# An antibody Fv against the RRM domain of Binding partner of ACD11 1

The starting design is an antibody Fv that sits against a largely helical face of its target, the RRM domain of Binding partner of ACD11 1 from Arabidopsis thaliana.

Target sequence: RSVKVGNLSSGATEHDIKEFFSFSGEVESIDIQSNEHSAYVTFKETQGAETAVLLSGASIADQSVIIELAPN

Starting design: VH: EVQLVQSGAEVKKPGESLKISCKGSGYDFTSYPLGWVRQMPGKGLEWMGYIFLKFKLIRYSEKFKVQVTISADKSISTAYLQWSSLKASDTAMYYCARLLIGPDVLQLLDVWGQGTLVTVSS VL: DIVMTQTPLSLSVTPGQPASISCRSSQSLLGKDGNRNLHWYLQKPGQSPQLLIYEVSNRYSGVPDRFSGSGSGTDFTLKISRVEAEDVGVYYCMQALGKTLTFGQGTKVEIK

Modelled complex:
């Protein structure tokens, strides 16, 4: 139910991330790892995470990100 | 009614540039990827890639990522497929198609353009 | 890339007889939500491809019920219970699991 977002802009806010991933499904939680330029996004349902991976390469806060399934 | 209307047939020589277009109507053009499919004469369908304006995402299949450029102009709901230097092997029918993708993991091509025949010969 | 292999590549059918087309993928297309990542398209002579069956077994709008799809994992089948003259064309399976979509080679269906 989770994805890791890599190459995340330091300017990306929790709001930016939530708005972006609302396309994929209902977001349950967001855990921003500022020191790693990444975030973990957990969806309410597994389909949200699977759809989100298809958007890998898309821009959040004007920076292309890498989206991949996370363990857990 | 959702429609995709492509630019007309092209006859070109090797080395020339070309840009063909696909105009969408009847839907929110930015909310769905617009993809391209090549069909060489007498051959099957080959997926080339897409542009998804909502997410500023352009994705190419590996075979095509250095051969063509995919772009769009959202103000006129039009996607483009472009070559900087055509080769005879680029002779094919080119289709645009709308890709459905959303919260459910669903990727399918539901609406197709009429095709643009590109002929490259010396 | 996931390779899609169709058999047969060509098939000649007496009108009213059944037809069956096989599509095999190089890796499982089963997703976490099941059997959704395989679609079928028909390209009639001189026309653009059109969606026929989506998510393995669902007929697209306007598709006659003589068309049915089945399969799971790596093996998928399209069946036409009674072939009609208007069913002539090339049938393609397409995998939709990966970031890159892949078509099978196509199966040409002709009336004999």
């Amino acid at each position: 139910r989770s994805v890791k977002v890599g190459n995340l802009s330091s300017g990306a806010t929790e709001h930016d991330i939530k708005e972006f991933f609302s396309f994929s499904g209902e977001v349950e939680s967001i855990d921003i790892q500022s020191n790693e330029h990444s975030a973990y996004v957990t969806f309410k349902e597994t389909q949200g995470a699977e759809t989100a991976v298809l958007l890998s390469g898309a821009s959040i806060a004007d920076q292309s990100v890498i989206i991949e399934l996370a363990p857990n | 009614e959702v429609q995709l209307v492509q630019s007309g047939a092209e006859v070109k020589k090797p080395g020339e540039s070309l840009k063909i277009s696909c105009k969408g109507s009847g839907y929110d053009f930015t909310s769905y990827p617009l993809g391209w499919v090549r069909q060489m004469p007498g051959k099957g369908l080959e997926w080339m890639g897409y542009i998804f304006l909502k997410f500023k995402l352009i994705r190419y299949s590996e075979k095509f990522k250095v051969q063509v450029t995919i772009s769009a102009d959202k103000s006129i709901s039009t996607a483009y497929l472009q070559w900087s230097s055509l080769k005879a092997s680029d002779t094919a029918m080119y289709y645009c198609a709308r890709l459905l993708i959303g919260p459910d993991v669903l990727q399918l091509l539901d609406v197709w353009g009429q095709g643009t025949l590109v002929t490259v010969s010396s | 890339d996931i390779v899609m292999t169709q058999t047969p590549l060509s098939l000649s059918v007496t009108p009213g007889q059944p037809a069956s087309i096989s599509c095999r993928s190089s890796q499982s297309l089963l997703g976490k939500d099941g059997n959704r990542n395989l679609h079928w398209y028909l390209q009639k002579p001189g026309q653009s491809p059109q969606l026929l069956i989506y998510e393995v077994s669902n007929r697209y709008s306007g598709v006659p019920d003589r068309f049915s799809g089945s399969g799971s994992g790596t093996d998928f089948t399209l069946k036409i219970s009674r072939v009609e003259a208007e069913d002539v064309g090339v049938y393609y399976c397409m995998q939709a699991l990966g970031k890159t979509l892949t078509f099978g080679q196509g199966t040409k269906v002709e009336i004999k």

All structures and changes in binding described here are computed; none is measured. Antibody residues are marked HC (heavy chain) or LC (light chain) and numbered sequentially along each chain, while unmarked residues belong to the target.

In CDR-H2, HC Phe52, HC Phe55 and HC Leu57 cover a hydrophobic patch formed by Phe20, Phe23, Leu55 and Ala58. HC Lys56 forms a salt bridge with Asp62, and HC Arg59 hydrogen-bonds to the backbone of Leu54 and Ser56. CDR-H3 rests on Leu54 and Ser24, while CDR-L1 meets Thr46, Gln47 and Glu50. Each step mutates the current lead, initially this design, and is compared with it.

## Step 1: HC proline 103 to asparagine

The asparagine is predicted to be tolerated, without a gain, and is not retained. Both residues lie against Ser24, suggesting that this contact does not need the proline ring.

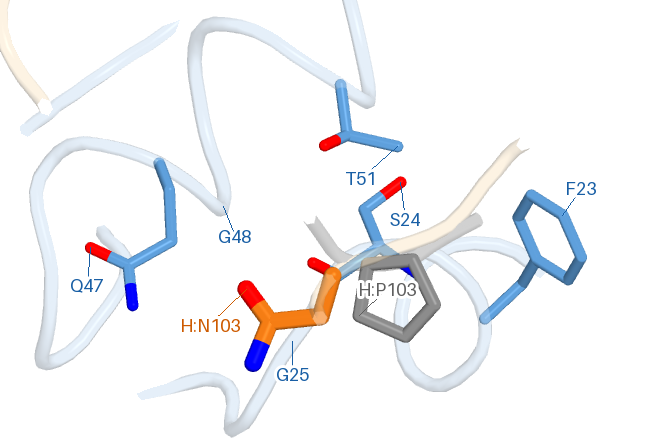
HC proline 103 (gray) to asparagine (orange), with target residues including Phe23, Ser24 and Gln47 in blue. Here and below, any dashes link polar atoms that lie close in one sampled model; some don't hold up in repeat predictions, and the text doesn't count them.

## Step 2: HC phenylalanine 55 to serine and HC aspartate 104 to tyrosine

This pair comes out far behind in the prediction and is discarded. HC Phe55 nestles among Phe20, Phe23, Leu55 and Ala58, its backbone hydrogen-bonded to that of Ser59, whereas HC Asp104 only grazes Gln47. The variant cannot be placed reliably. Losing the aromatic ring is the likelier cause, although neither mutation is isolated.

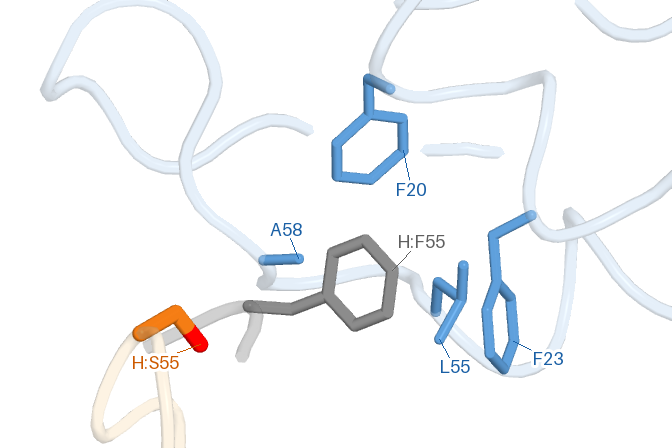
HC phenylalanine 55 to serine, overlaid on the earlier pose beside Phe20, Phe23, Leu55 and Ala58.

## Step 3: HC glycine 102 to isoleucine and HC valine 105 to tyrosine

Together these mutations underperform in silico, so the current lead stands. HC Gly102 brushes Phe23 and Thr51, and isoleucine keeps only the latter touch. HC Val105 skims Gln47, while tyrosine finds no stable partner. The added bulk apparently buys no packing.

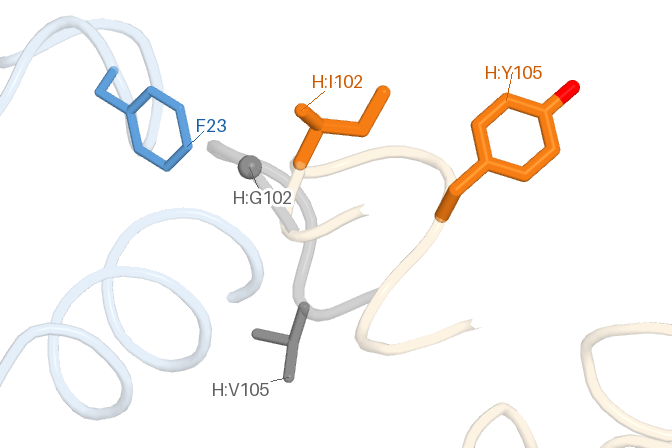
HC glycine 102 to isoleucine and HC valine 105 to tyrosine, with Phe23 drawn and the old binder overlaid on the new pose.

## Step 4: HC tyrosine 50 to threonine and HC phenylalanine 52 to glutamate

The model rates this variant much less likely to bind, and it is dropped. HC Tyr50 only just reaches Leu54, but HC Phe52 presses against Phe23 and Leu55. No dependable binding geometry emerges afterwards, plausibly because burying a carboxylate against those nonpolar side chains is costly.

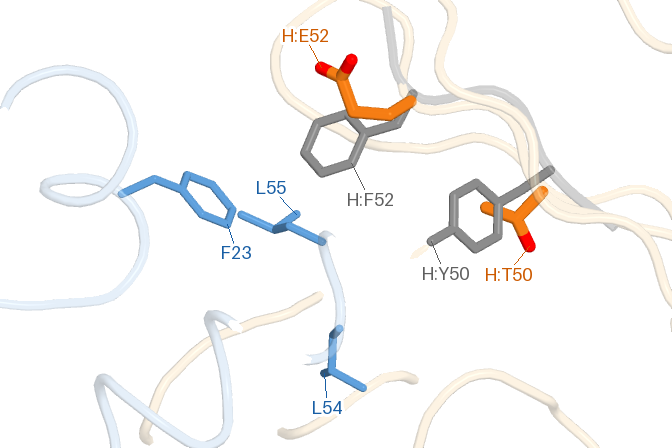
HC tyrosine 50 to threonine and HC phenylalanine 52 to glutamate, overlaid on the earlier pose beside Phe23, Leu54 and Leu55.

## Step 5: LC lysine 32 to arginine

Arginine comes out about level in the prediction and is not adopted. It preserves lysine's packing against Thr46 and Glu50 and the backbone hydrogen bond to Glu50. It also reaches Leu69, to no evident benefit.

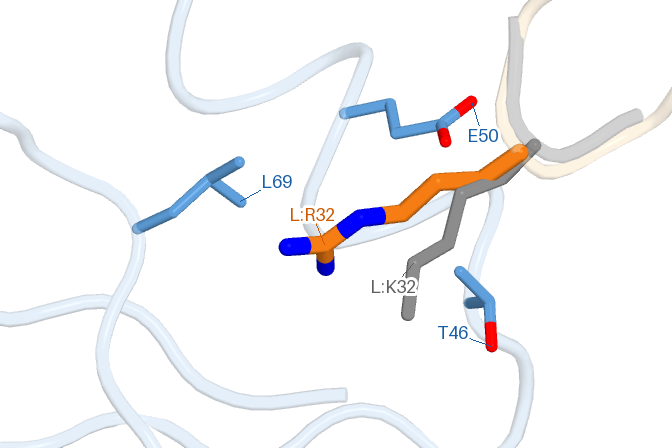
LC lysine 32 to arginine, with Thr46, Glu50 and Leu69.

## Step 6: HC proline 103 to isoleucine

Isoleucine is expected neither to help nor to hurt, leaving the current lead unchanged. Contact with Ser24 gives way to a backbone hydrogen bond to Gln47, apparently an even trade.

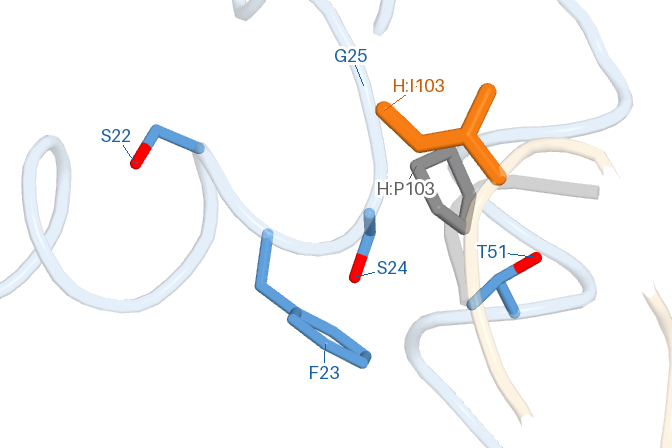
HC proline 103 to isoleucine, near Phe23, Ser24 and Thr51.

## Step 7: LC lysine 32 to serine

Serine outperforms lysine in silico, and this variant becomes the current lead. LC Ser32 no longer packs against Glu50, but keeps the Thr46 contact and the backbone hydrogen bond, and adds another hydrogen bond to Glu50. A short hydroxyl side chain seems to suit this glutamate better than a long, flexible cation.

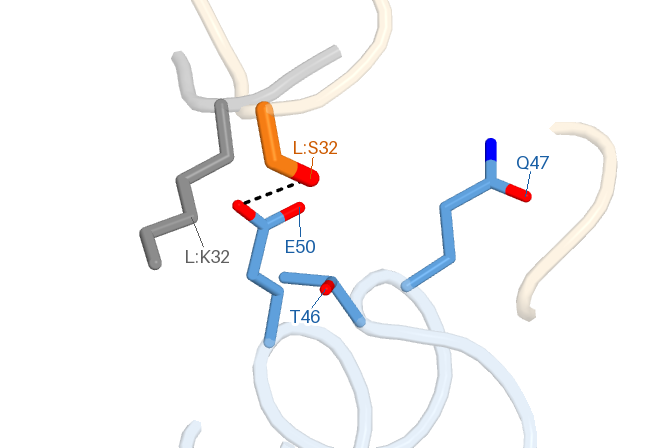
LC lysine 32 to serine, with Thr46, Gln47 and Glu50.

## Step 8: HC leucine 57 to phenylalanine and LC serine 32 to arginine

This combination is expected to hurt and is set aside. HC Phe57 covers Leu55, Gly57 and Ala58 as leucine does, while LC Arg32 reaches Leu69 but forfeits serine's extra hydrogen bond. Since arginine earlier only matched lysine, losing serine could explain the result, leaving the phenylalanine's effect uncertain.

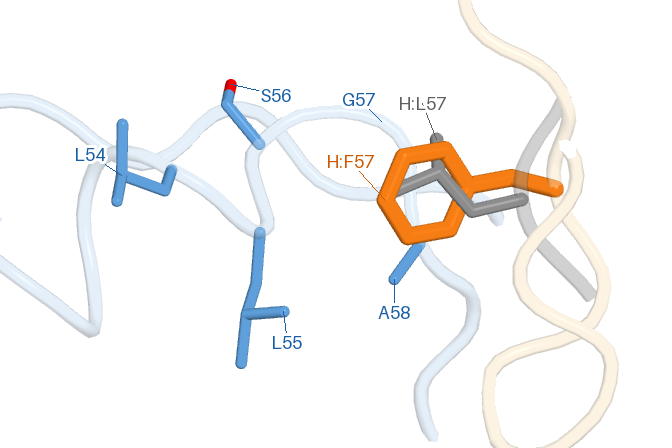
HC leucine 57 to phenylalanine, beside Leu55, Gly57 and Ala58.

## Step 9: HC phenylalanine 55 to glutamate and HC isoleucine 101 to methionine

Predicted to be severely damaging, these mutations are rejected. In the current lead, HC Phe55 occupies the hydrophobic patch and HC Ile101 lies against Phe23 and Leu54; the variant's placement is uncertain. As in step 2, removing the ring probably matters, though methionine may contribute.

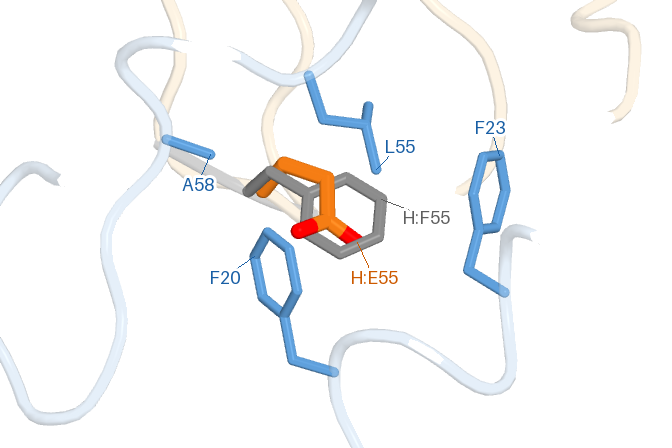
HC phenylalanine 55 to glutamate, overlaid on the earlier pose beside Phe20, Phe23, Leu55 and Ala58.

## Step 10: HC proline 33 to alanine and LC lysine 99 to leucine

The pair comes out ahead in the prediction, and both mutations are carried forward. HC position 33 makes no lasting target contact in either form, while LC position 99 shifts from Val53 to Leu54. Elsewhere, HC Leu106 gains packing against Glu50 and Leu54, HC Gly102 gains a backbone hydrogen bond to Thr51, and HC Ile101 leaves Phe23. Better nonpolar cover of Leu54 is a plausible explanation, but neither mutation can be credited alone.

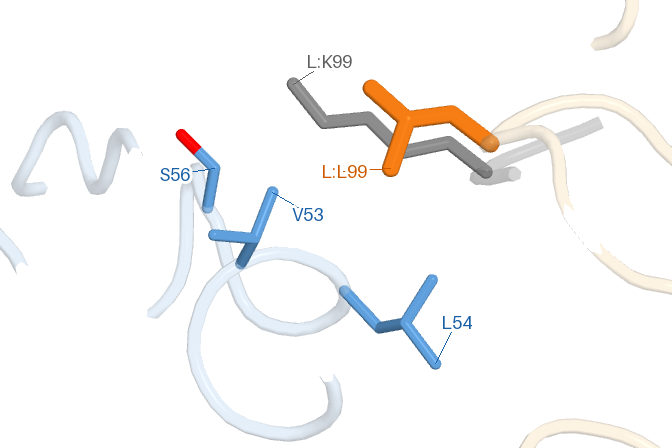
LC lysine 99 to leucine, with Val53, Leu54 and Ser56.

## Step 11: HC tyrosine 50 to arginine

With arginine the design is less likely to bind, by the model, so tyrosine stays. Either residue only brushes Leu54, and packing actually appears between HC Leu57 and Ala58 and between LC Leu99 and Val53. The contacts do not explain the decline.

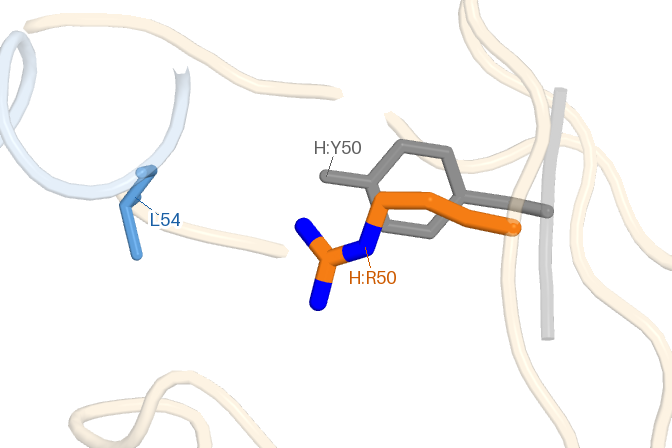
HC tyrosine 50 to arginine, beside Leu54.

## Step 12: HC leucine 57 to threonine and HC leucine 106 to valine

This variant underperforms badly in silico and is not kept. HC Leu57 sits against Leu55 and Gly57, which threonine merely skims, and valine loses the hold of HC Leu106 on Glu50, Thr51 and Leu54. HC Tyr50 replaces HC Arg59 in bonding to the Leu54 backbone, and LC Ser32 loses its backbone bond to Glu50. The shorter side chains seem to lack the necessary reach.

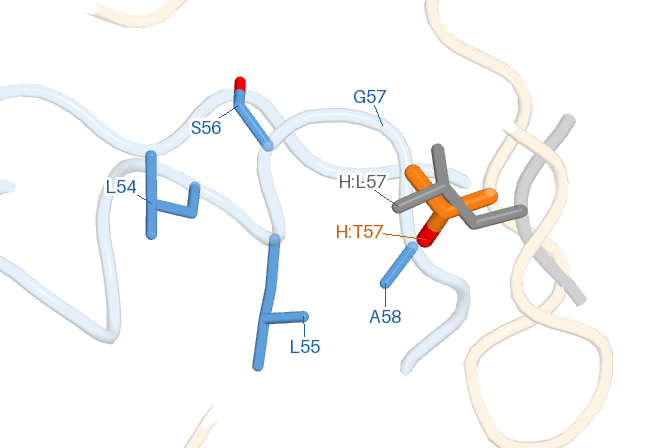
HC leucine 57 to threonine, beside Leu55, Ser56, Gly57 and Ala58.

## Step 13: HC glycine 102 to aspartate and LC arginine 36 to tyrosine

These mutations are predicted to be advantageous together and enter the current lead. HC Asp102 loses glycine's backbone hydrogen bond to Thr51, and LC Tyr36 loses arginine's faint touch on Gln47. Contact between HC Leu106 and Thr51 also goes, as does a hydrogen bond from LC Asp33 to Gln47. LC Ser32, however, gains one to the Gln47 backbone. The benefit may be indirect, since the mutated residues' own contacts do not account for it.

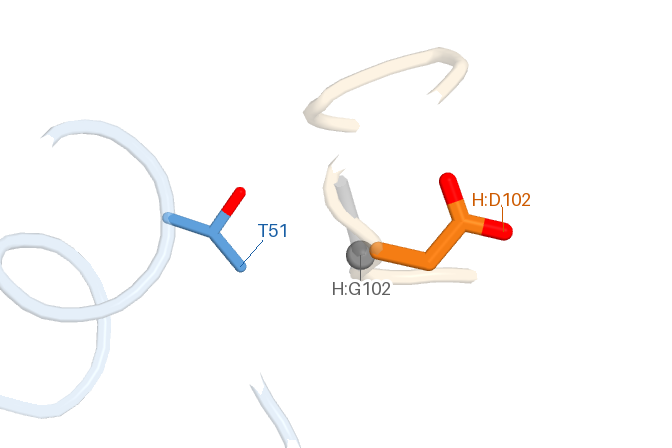
HC glycine 102 to aspartate, beside Thr51.

## Step 14: LC serine 32 to proline and LC aspartate 33 to tyrosine

The prediction puts this pair far behind, and the current lead holds. LC Pro32 touches Gln47 and Glu50 but loses Thr46 and all of serine's hydrogen bonds, while LC Tyr33 rests on Gln47 as aspartate does. Proline has neither a hydroxyl nor a backbone NH to donate, which probably explains much of the loss.

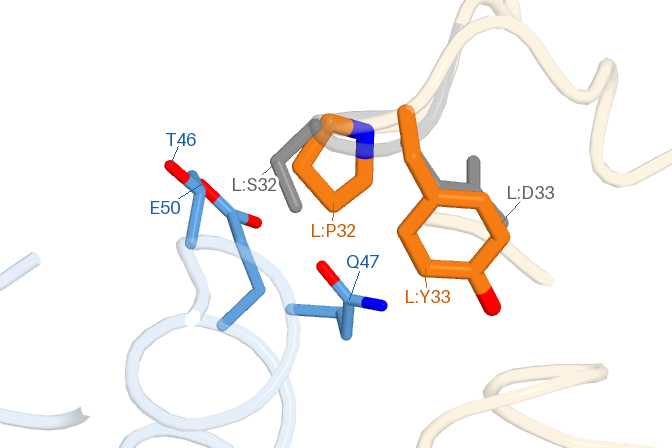
LC serine 32 to proline and LC aspartate 33 to tyrosine, with Thr46, Gln47 and Glu50.

## Step 15: HC phenylalanine 52 to leucine and LC glycine 31 to tyrosine

This pairing is expected to hurt greatly and is discarded. HC Leu52 loses Phe23 and scarcely reaches Leu55. LC Tyr31 lies against Gln47 and Glu50, where glycine only grazes Glu50, yet HC Lys54, HC Ile101 and HC Leu106 lose their respective contacts with Phe23, Leu54 and Glu50. The missing ring, the added bulk or both may unseat the heavy chain.

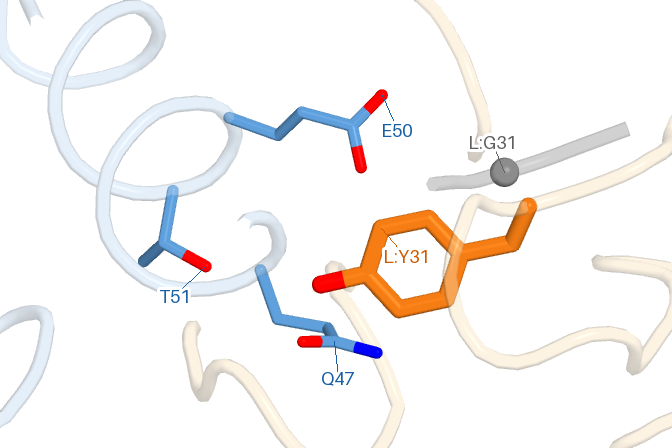
LC glycine 31 to tyrosine, with Gln47, Glu50 and Thr51.

## The resulting design and what the target favors

The best design is that of step 13, which comes out far ahead of the start in the prediction and has a confidently modelled interface. It carries HC Ala33, HC Asp102, LC Ser32, LC Tyr36 and LC Leu99.

Final design: VH: EVQLVQSGAEVKKPGESLKISCKGSGYDFTSYALGWVRQMPGKGLEWMGYIFLKFKLIRYSEKFKVQVTISADKSISTAYLQWSSLKASDTAMYYCARLLIDPDVLQLLDVWGQGTLVTVSS VL: DIVMTQTPLSLSVTPGQPASISCRSSQSLLGSDGNYNLHWYLQKPGQSPQLLIYEVSNRYSGVPDRFSGSGSGTDFTLKISRVEAEDVGVYYCMQALGLTLTFGQGTKVEIK

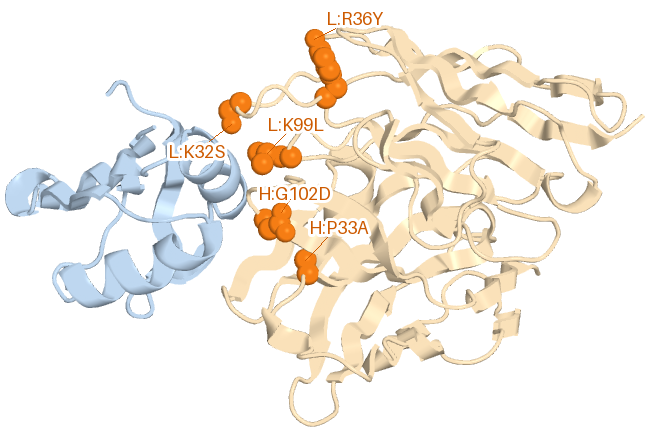
The whole final complex, with the target pale blue, the binder pale orange and side chains that differ from the start as orange spheres.

The predictions favor aromatic rings at HC positions 52 and 55, over Phe23 and Leu55, and nonpolar side chains with leucine's reach at HC 57, HC 106 and LC 99, around Leu54 and Leu55. Much of this evidence comes from paired mutations, so individual roles are inferred. The polar links of HC Lys56 and HC Arg59 persist, though neither residue is varied. Beside Glu50, the preference is for a small hydrogen-bond donor at LC 32, whereas HC 103 accepts both polar and nonpolar replacements.

The predictions argue against small or charged residues over the hydrophobic patch, shortened leucines, arginine at HC 50 and proline at LC 32. They also give little reason to enlarge a side chain merely to add a contact.